# A nanobody against a bacterial exonuclease: design review

The nanobody covers a stretch of β-strands on a bacterial exonuclease, together with the neighboring loops and helices. This surface mixes exposed backbone, hydrophobic side chains and charged groups. No experimental data stand behind the structures or binding outcomes described here; both are predictions.

Target sequence: MKYCAYLDIETTGLSPFTGKLTVIGLYIEEGNDNGIMQLVGDEISSSKLIQMMKNITMLYTYNGARFDLPFIKAKLNVDLTQYCRHKDLMYACWQRNLYGGLKGVERQLGIERKLPDVDGRIAIELWHNYKRYGHRDSLARLLKYNEEDVLNLREIRERLNI

Starting nanobody: QVQLVESGGGMVQPGGSLRLSCAASGFLVFFSRLSWVRRAPGKGPEWVSTITATENRKDYADSVKGRFTISRDNAKNTLYLQMNSLKPEDTALYYCAKINVGPRGDKYYWGQGTQVTVSS

Residues are numbered sequentially along each chain, without an antibody numbering scheme. Each mutant is made from the current lead, initially the starting nanobody, and compared with it.

## The helical flank and adjoining strand

Per the model, R57A in CDR2 probably leaves recognition of the target intact. The arginine rests against target A140, whereas the alanine finds no lasting partner. That contact appears dispensable, and the starting design remains the lead.

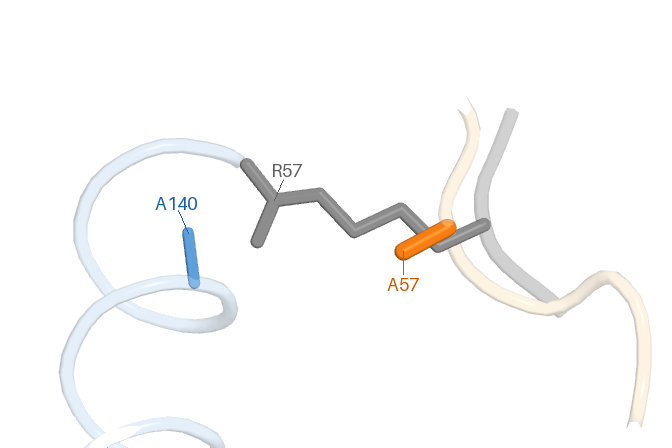
R57A beside target A140, with the old side chain in gray, the new one in orange and target residues in blue. These views use one predicted model apiece and draw its polar contacts as dashes; the discussion ignores those that don't recur across predictions.

The R33Y variant, changed in CDR1, shows poorer predicted binding. The arginine lies against target I36 and forms a salt bridge with E147 on a target helix. Tyrosine only grazes target I36, Q38 and E147. A neutral ring cannot replace the charge pairing, which is the likely cost, and the change is dropped.

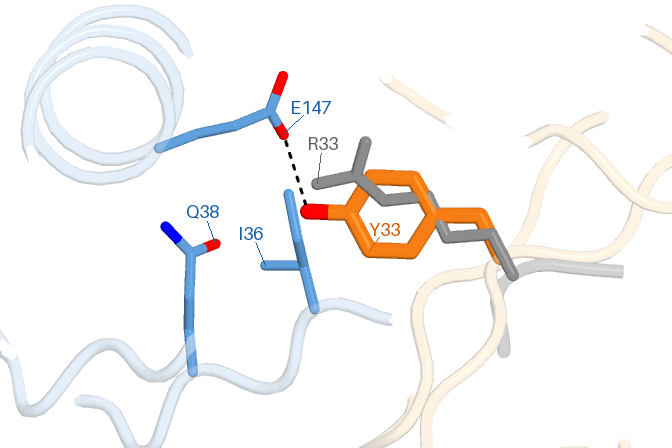
R33Y with target I36, Q38 and E147.

For V101F in CDR3, the predicted effect on binding is favorable. Valine touches target L151 and hydrogen bonds through its backbone to target N34. Phenylalanine keeps these interactions and also lies along target N34, G35 and I36. Next door, binder N100 trades its packing against target N34 for a hydrogen bond to that residue's backbone. The ring plausibly fills space between strand and helix that valine leaves open. V101F is carried forward.

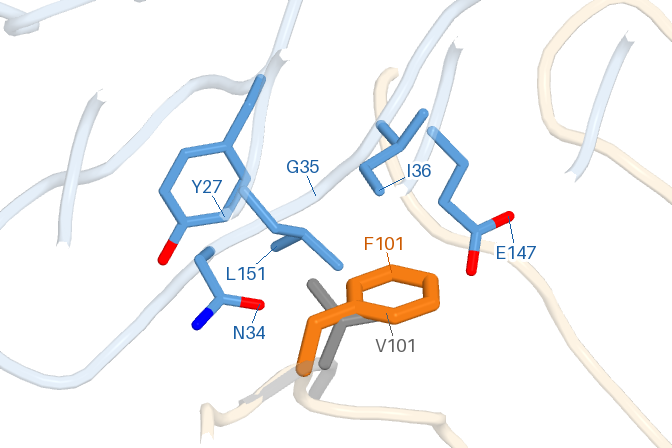
V101F among target Y27, N34, G35, I36, E147 and L151.

The mutant combining R57I in CDR2 with K98T in CDR3 is predicted to be a worse binder than the current lead. In this lead, binder R57 touches target L143, and isoleucine reaches both L139 and L143. Threonine, however, has no stable contact to replace the lysine's salt bridge with target D33 and hydrogen bond to the target N34 backbone. Binder L28 also loses its backbone hydrogen bond to target D33. The losses around D33 are the likelier cause, though this mutant alone cannot separate the changes. Neither is kept.

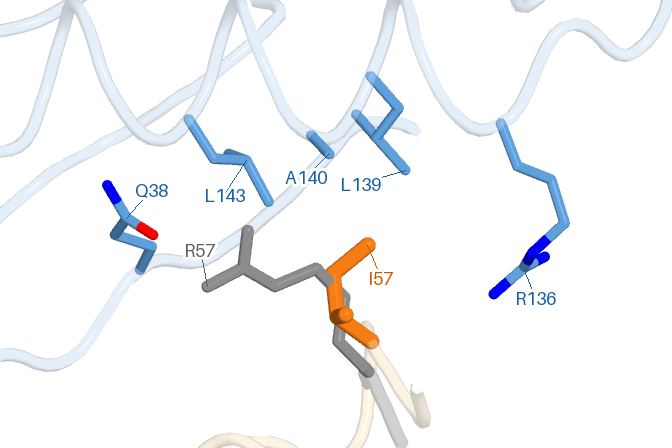
R57I with target Q38, R136, L139, A140 and L143.

## The strand surface around target M37

Per the model, F31I in CDR1 probably enhances recognition of the target. Like phenylalanine, isoleucine sits on target I28, G35 and M37 and shares a backbone-to-backbone hydrogen bond with target I36. It also reaches target N34, while binder L28 shifts from target N34 to E30. A compact, branched side chain may fit this strand surface better than a broad ring. F31I joins V101F in the lead.

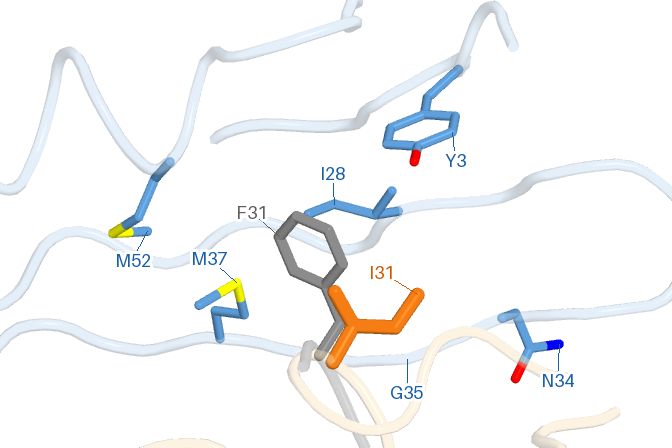
F31I with target Y3, I28, N34, G35, M37 and M52.

The variant with T54L in CDR2 and P103A in CDR3 shows better predicted binding. Threonine touches target M37 and Q38 and hydrogen bonds to the Q38 backbone. Leucine gives up that bond and settles among target M37, L39 and M52, a hydrophobic patch spanning strand and helix. Alanine touches target E155, just as proline does.

Elsewhere, binder I31 loses its backbone hydrogen bond with target I36, and binder R104 comes near the like charge of target R159. Burial of the leucine could outweigh these costs, but this comparison cannot assign the credit. Both changes are carried forward.

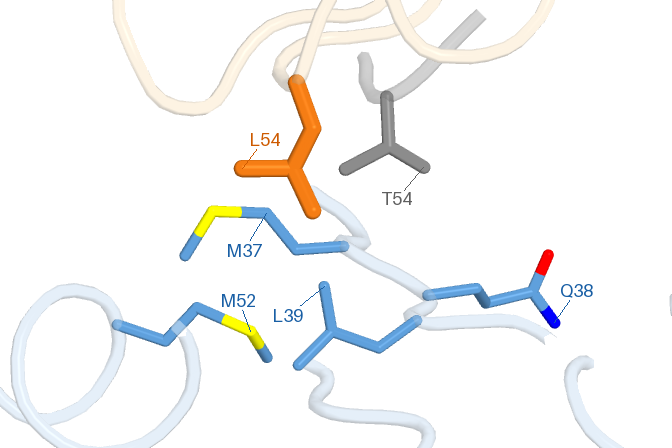
T54L with target M37, Q38, L39 and M52.

For L54Y, the computed effect on binding is unfavorable. Tyrosine still meets target M37 and L39 but loses M52, and binder D106 now lies near target E147, another negative charge. The rigid ring with its polar tip probably conforms less well to the patch. Leucine stays.

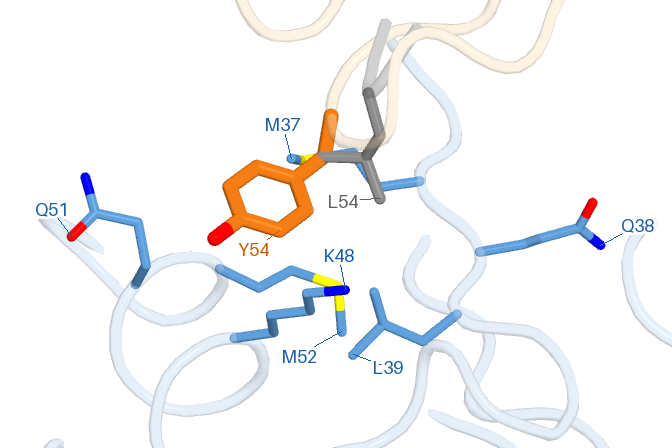
L54Y with target M37, Q38, L39, K48, Q51 and M52.

Against this target, the mutant carrying I31R in CDR1 and G102S in CDR3 is modelled as a worse binder than the current lead. Arginine retains contact with target I28 and M37 and hydrogen bonds to the backbone of target M52 and K54, but it leaves N34 and G35. Serine, like glycine, only skims target K114 and L151, while binder F101 gains a backbone hydrogen bond to target Y27. Placing a charge on a largely hydrophobic surface may cost more than the new bonds return, although a penalty from the serine cannot be excluded. Both changes are dropped.

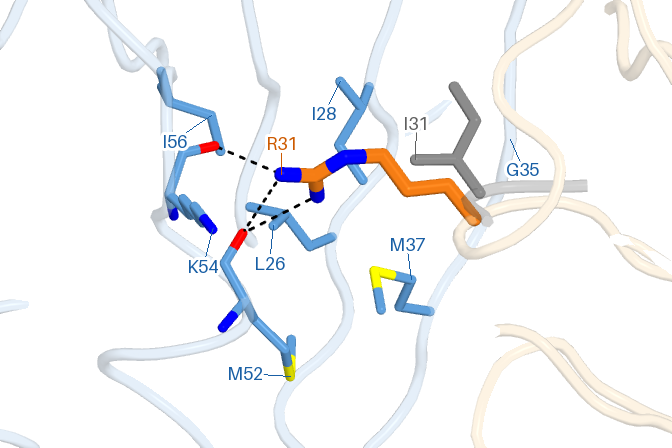
I31R with target residues including I28, G35, M37, M52 and K54.

Per the model, the reversion I31F probably impairs recognition of the target. Phenylalanine touches everything isoleucine does, and target Y3 and D33 besides, so the contacts alone do not explain the result. Isoleucine is now preferred in two backgrounds, which suggests that shape matters more here than reach. The lead keeps I31.

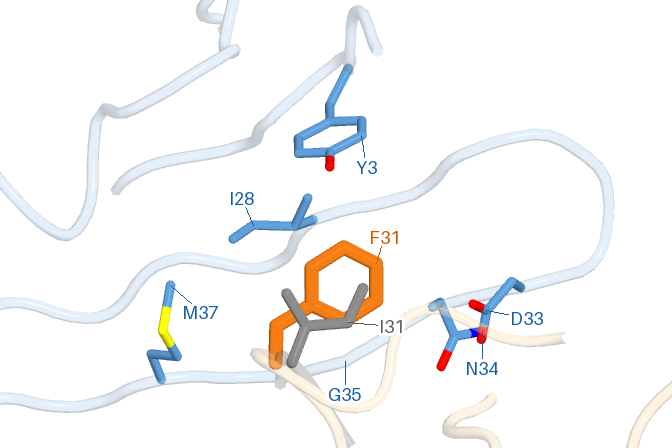
I31F with target Y3, I28, D33, N34, G35 and M37.

The L54T variant, also a reversion, shows poorer predicted binding. Threonine recovers its hydrogen bond to the target Q38 backbone, and binder I31 recovers its backbone bond with target I36, but contact with target L39 and M52 disappears. Because binder A103 is unchanged, this mutant isolates a benefit from the leucine, which stays. Covering the hydrophobic patch appears to be worth more than those hydrogen bonds.

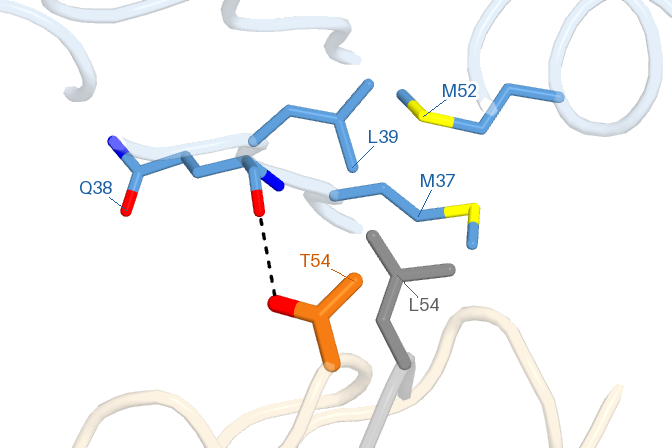
L54T with target M37, Q38, L39 and M52.

## CDR2 beside target L143 and E43

For R57I on its own, the predicted effect on binding is neutral. Arginine leans on target L143 and sits close to the positive charge of target R136. Isoleucine keeps the L143 contact and removes the like-charge pairing, with no evident benefit, so the lead retains R57. This points to K98T as the harmful change in the earlier pair, although the background now differs.

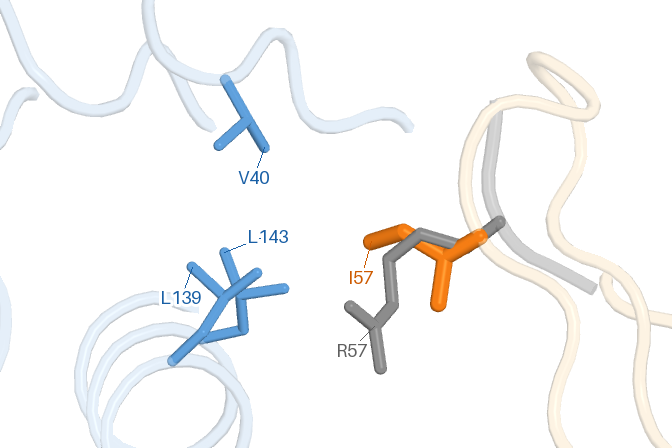
R57I with target V40, L139 and L143.

The N56K variant is expected to bind the target less well than the current lead. Asparagine hydrogen bonds to the target Q38 backbone and to E43 in a target loop. Lysine still touches E43 but makes neither bond, and it forms no salt bridge despite its complementary charge. Binder R57 picks up a bond to the Q38 backbone and binder I31 regains its bond with target I36, apparently without making up the loss. The site seems to suit a short, well-placed amide, and N56 stays.

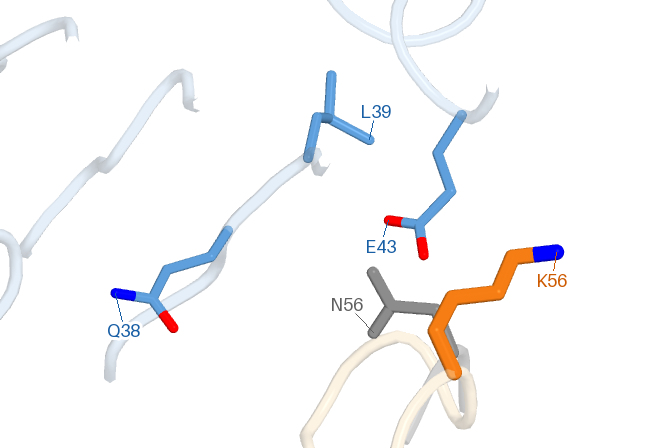
N56K with target Q38, L39 and E43.

## CDR3 and CDR1 around the rim

Per the model, A103N in CDR3 probably leaves recognition of the target intact. Asparagine keeps alanine's contact with target E155 and adds hydrogen bonds to target N152 and the target E112 backbone. Such bonds may do little more than replace those the same groups make with water. The lead keeps alanine.

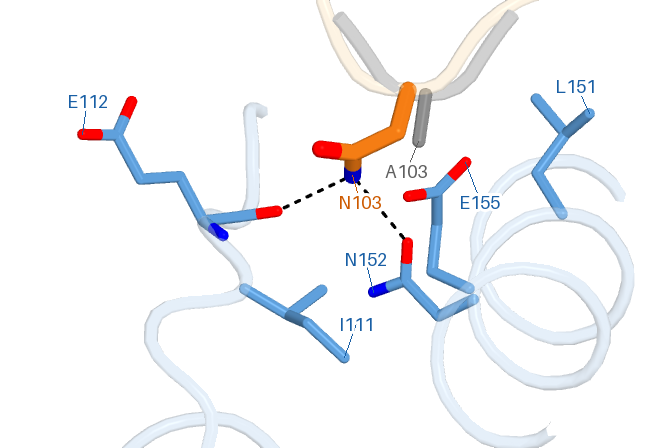
A103N with target I111, E112, L151, N152 and E155.

The variant with F27H and R33N, both in CDR1, shows far poorer predicted binding. Phenylalanine only brushes target D33, whereas histidine meets target M1 and E30 and hydrogen bonds to E30. Asparagine forfeits the arginine's salt bridge with target E147 and makes only glancing contact with target I36.

The surrounding loop also sits differently. Binder L28 gains contact with target I28, E29 and N34 but loses its backbone bond to target D33, and binder I31 leaves target N34 and G35. A cost from the missing salt bridge would agree with R33Y, but the size of the drop cannot be assigned to either change alone. Neither is kept.

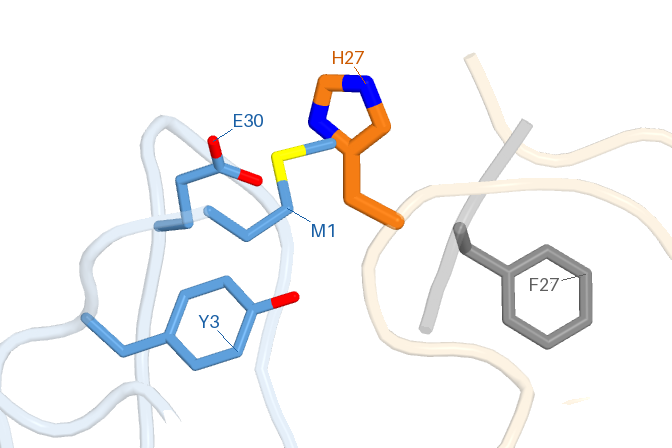
F27H with target M1, Y3 and E30, with the old binder laid onto the new pose.

For F30Y in CDR1, the computed effect on binding is neutral. Phenylalanine rests against target Y3, while tyrosine instead touches target M37 and hydrogen bonds to target N55. The exchange looks roughly even, and the lead keeps F30.

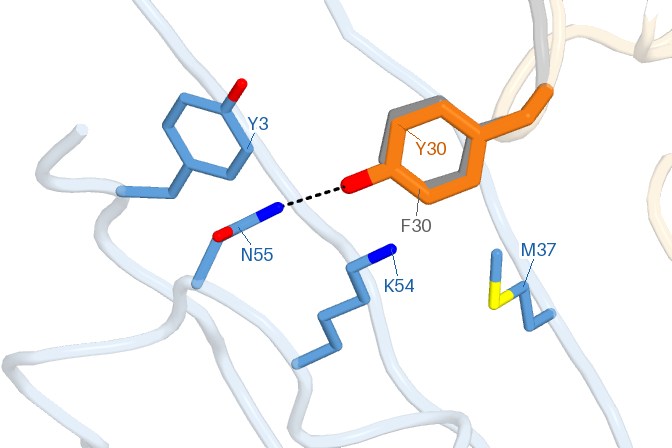
F30Y with target Y3, M37, K54 and N55.

The G102Y variant, changed in CDR3, is predicted to be about as good a binder as the current lead. Glycine scarcely reaches target K114 and L151. Tyrosine hydrogen bonds to the target N32 backbone, and binder F101 gains a backbone bond to target Y27. There seems to be room for a large side chain, but the added bonds bring no clear advantage and the change is not adopted.

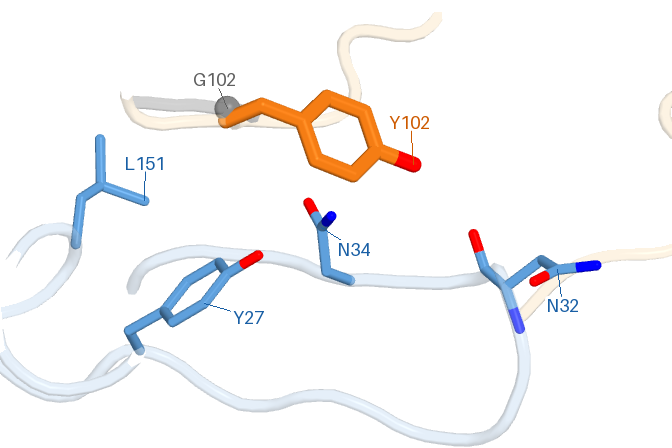
G102Y with target Y27, N32, N34 and L151.

## The whole interface

The best design carries F31I, T54L, V101F and P103A. It is predicted to bind far better than the starting nanobody, and its interface is modelled with confidence.

Final sequence: QVQLVESGGGMVQPGGSLRLSCAASGFLVFISRLSWVRRAPGKGPEWVSTITALENRKDYADSVKGRFTISRDNAKNTLYLQMNSLKPEDTALYYCAKINFGARGDKYYWGQGTQVTVSS

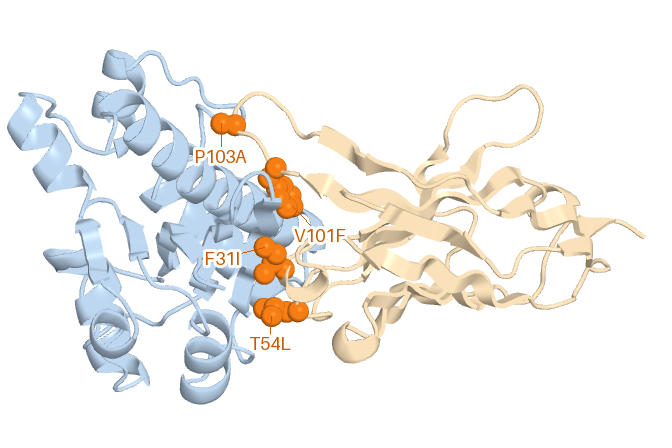
The final complex, with the target in pale blue, the binder in pale orange and the side chains that differ from the start as orange spheres.

The predictions favor well-fitted hydrophobic side chains along the target segment from N34 to L39. Binder position 101 does better with phenylalanine than valine, spanning target I36 and L151. Position 31 prefers isoleucine, seated on target I28, G35 and M37. Position 54 prefers leucine, which reaches target M37, L39 and M52.

Around this core, they favor keeping the binder's polar partners for the target's acidic residues: R33 for target E147, N56 for target E43 and the Q38 backbone, and probably K98 for target D33. Binder positions 30, 57, 102 and 103 tolerate the single changes tried, and extra hydrogen bonds at the rim bring no clear predicted gain.

The changes to avoid, on these predictions, are phenylalanine and probably arginine at binder position 31, tyrosine or threonine at 54, lysine at 56, and replacements that give up the salt bridges to target E147 or D33.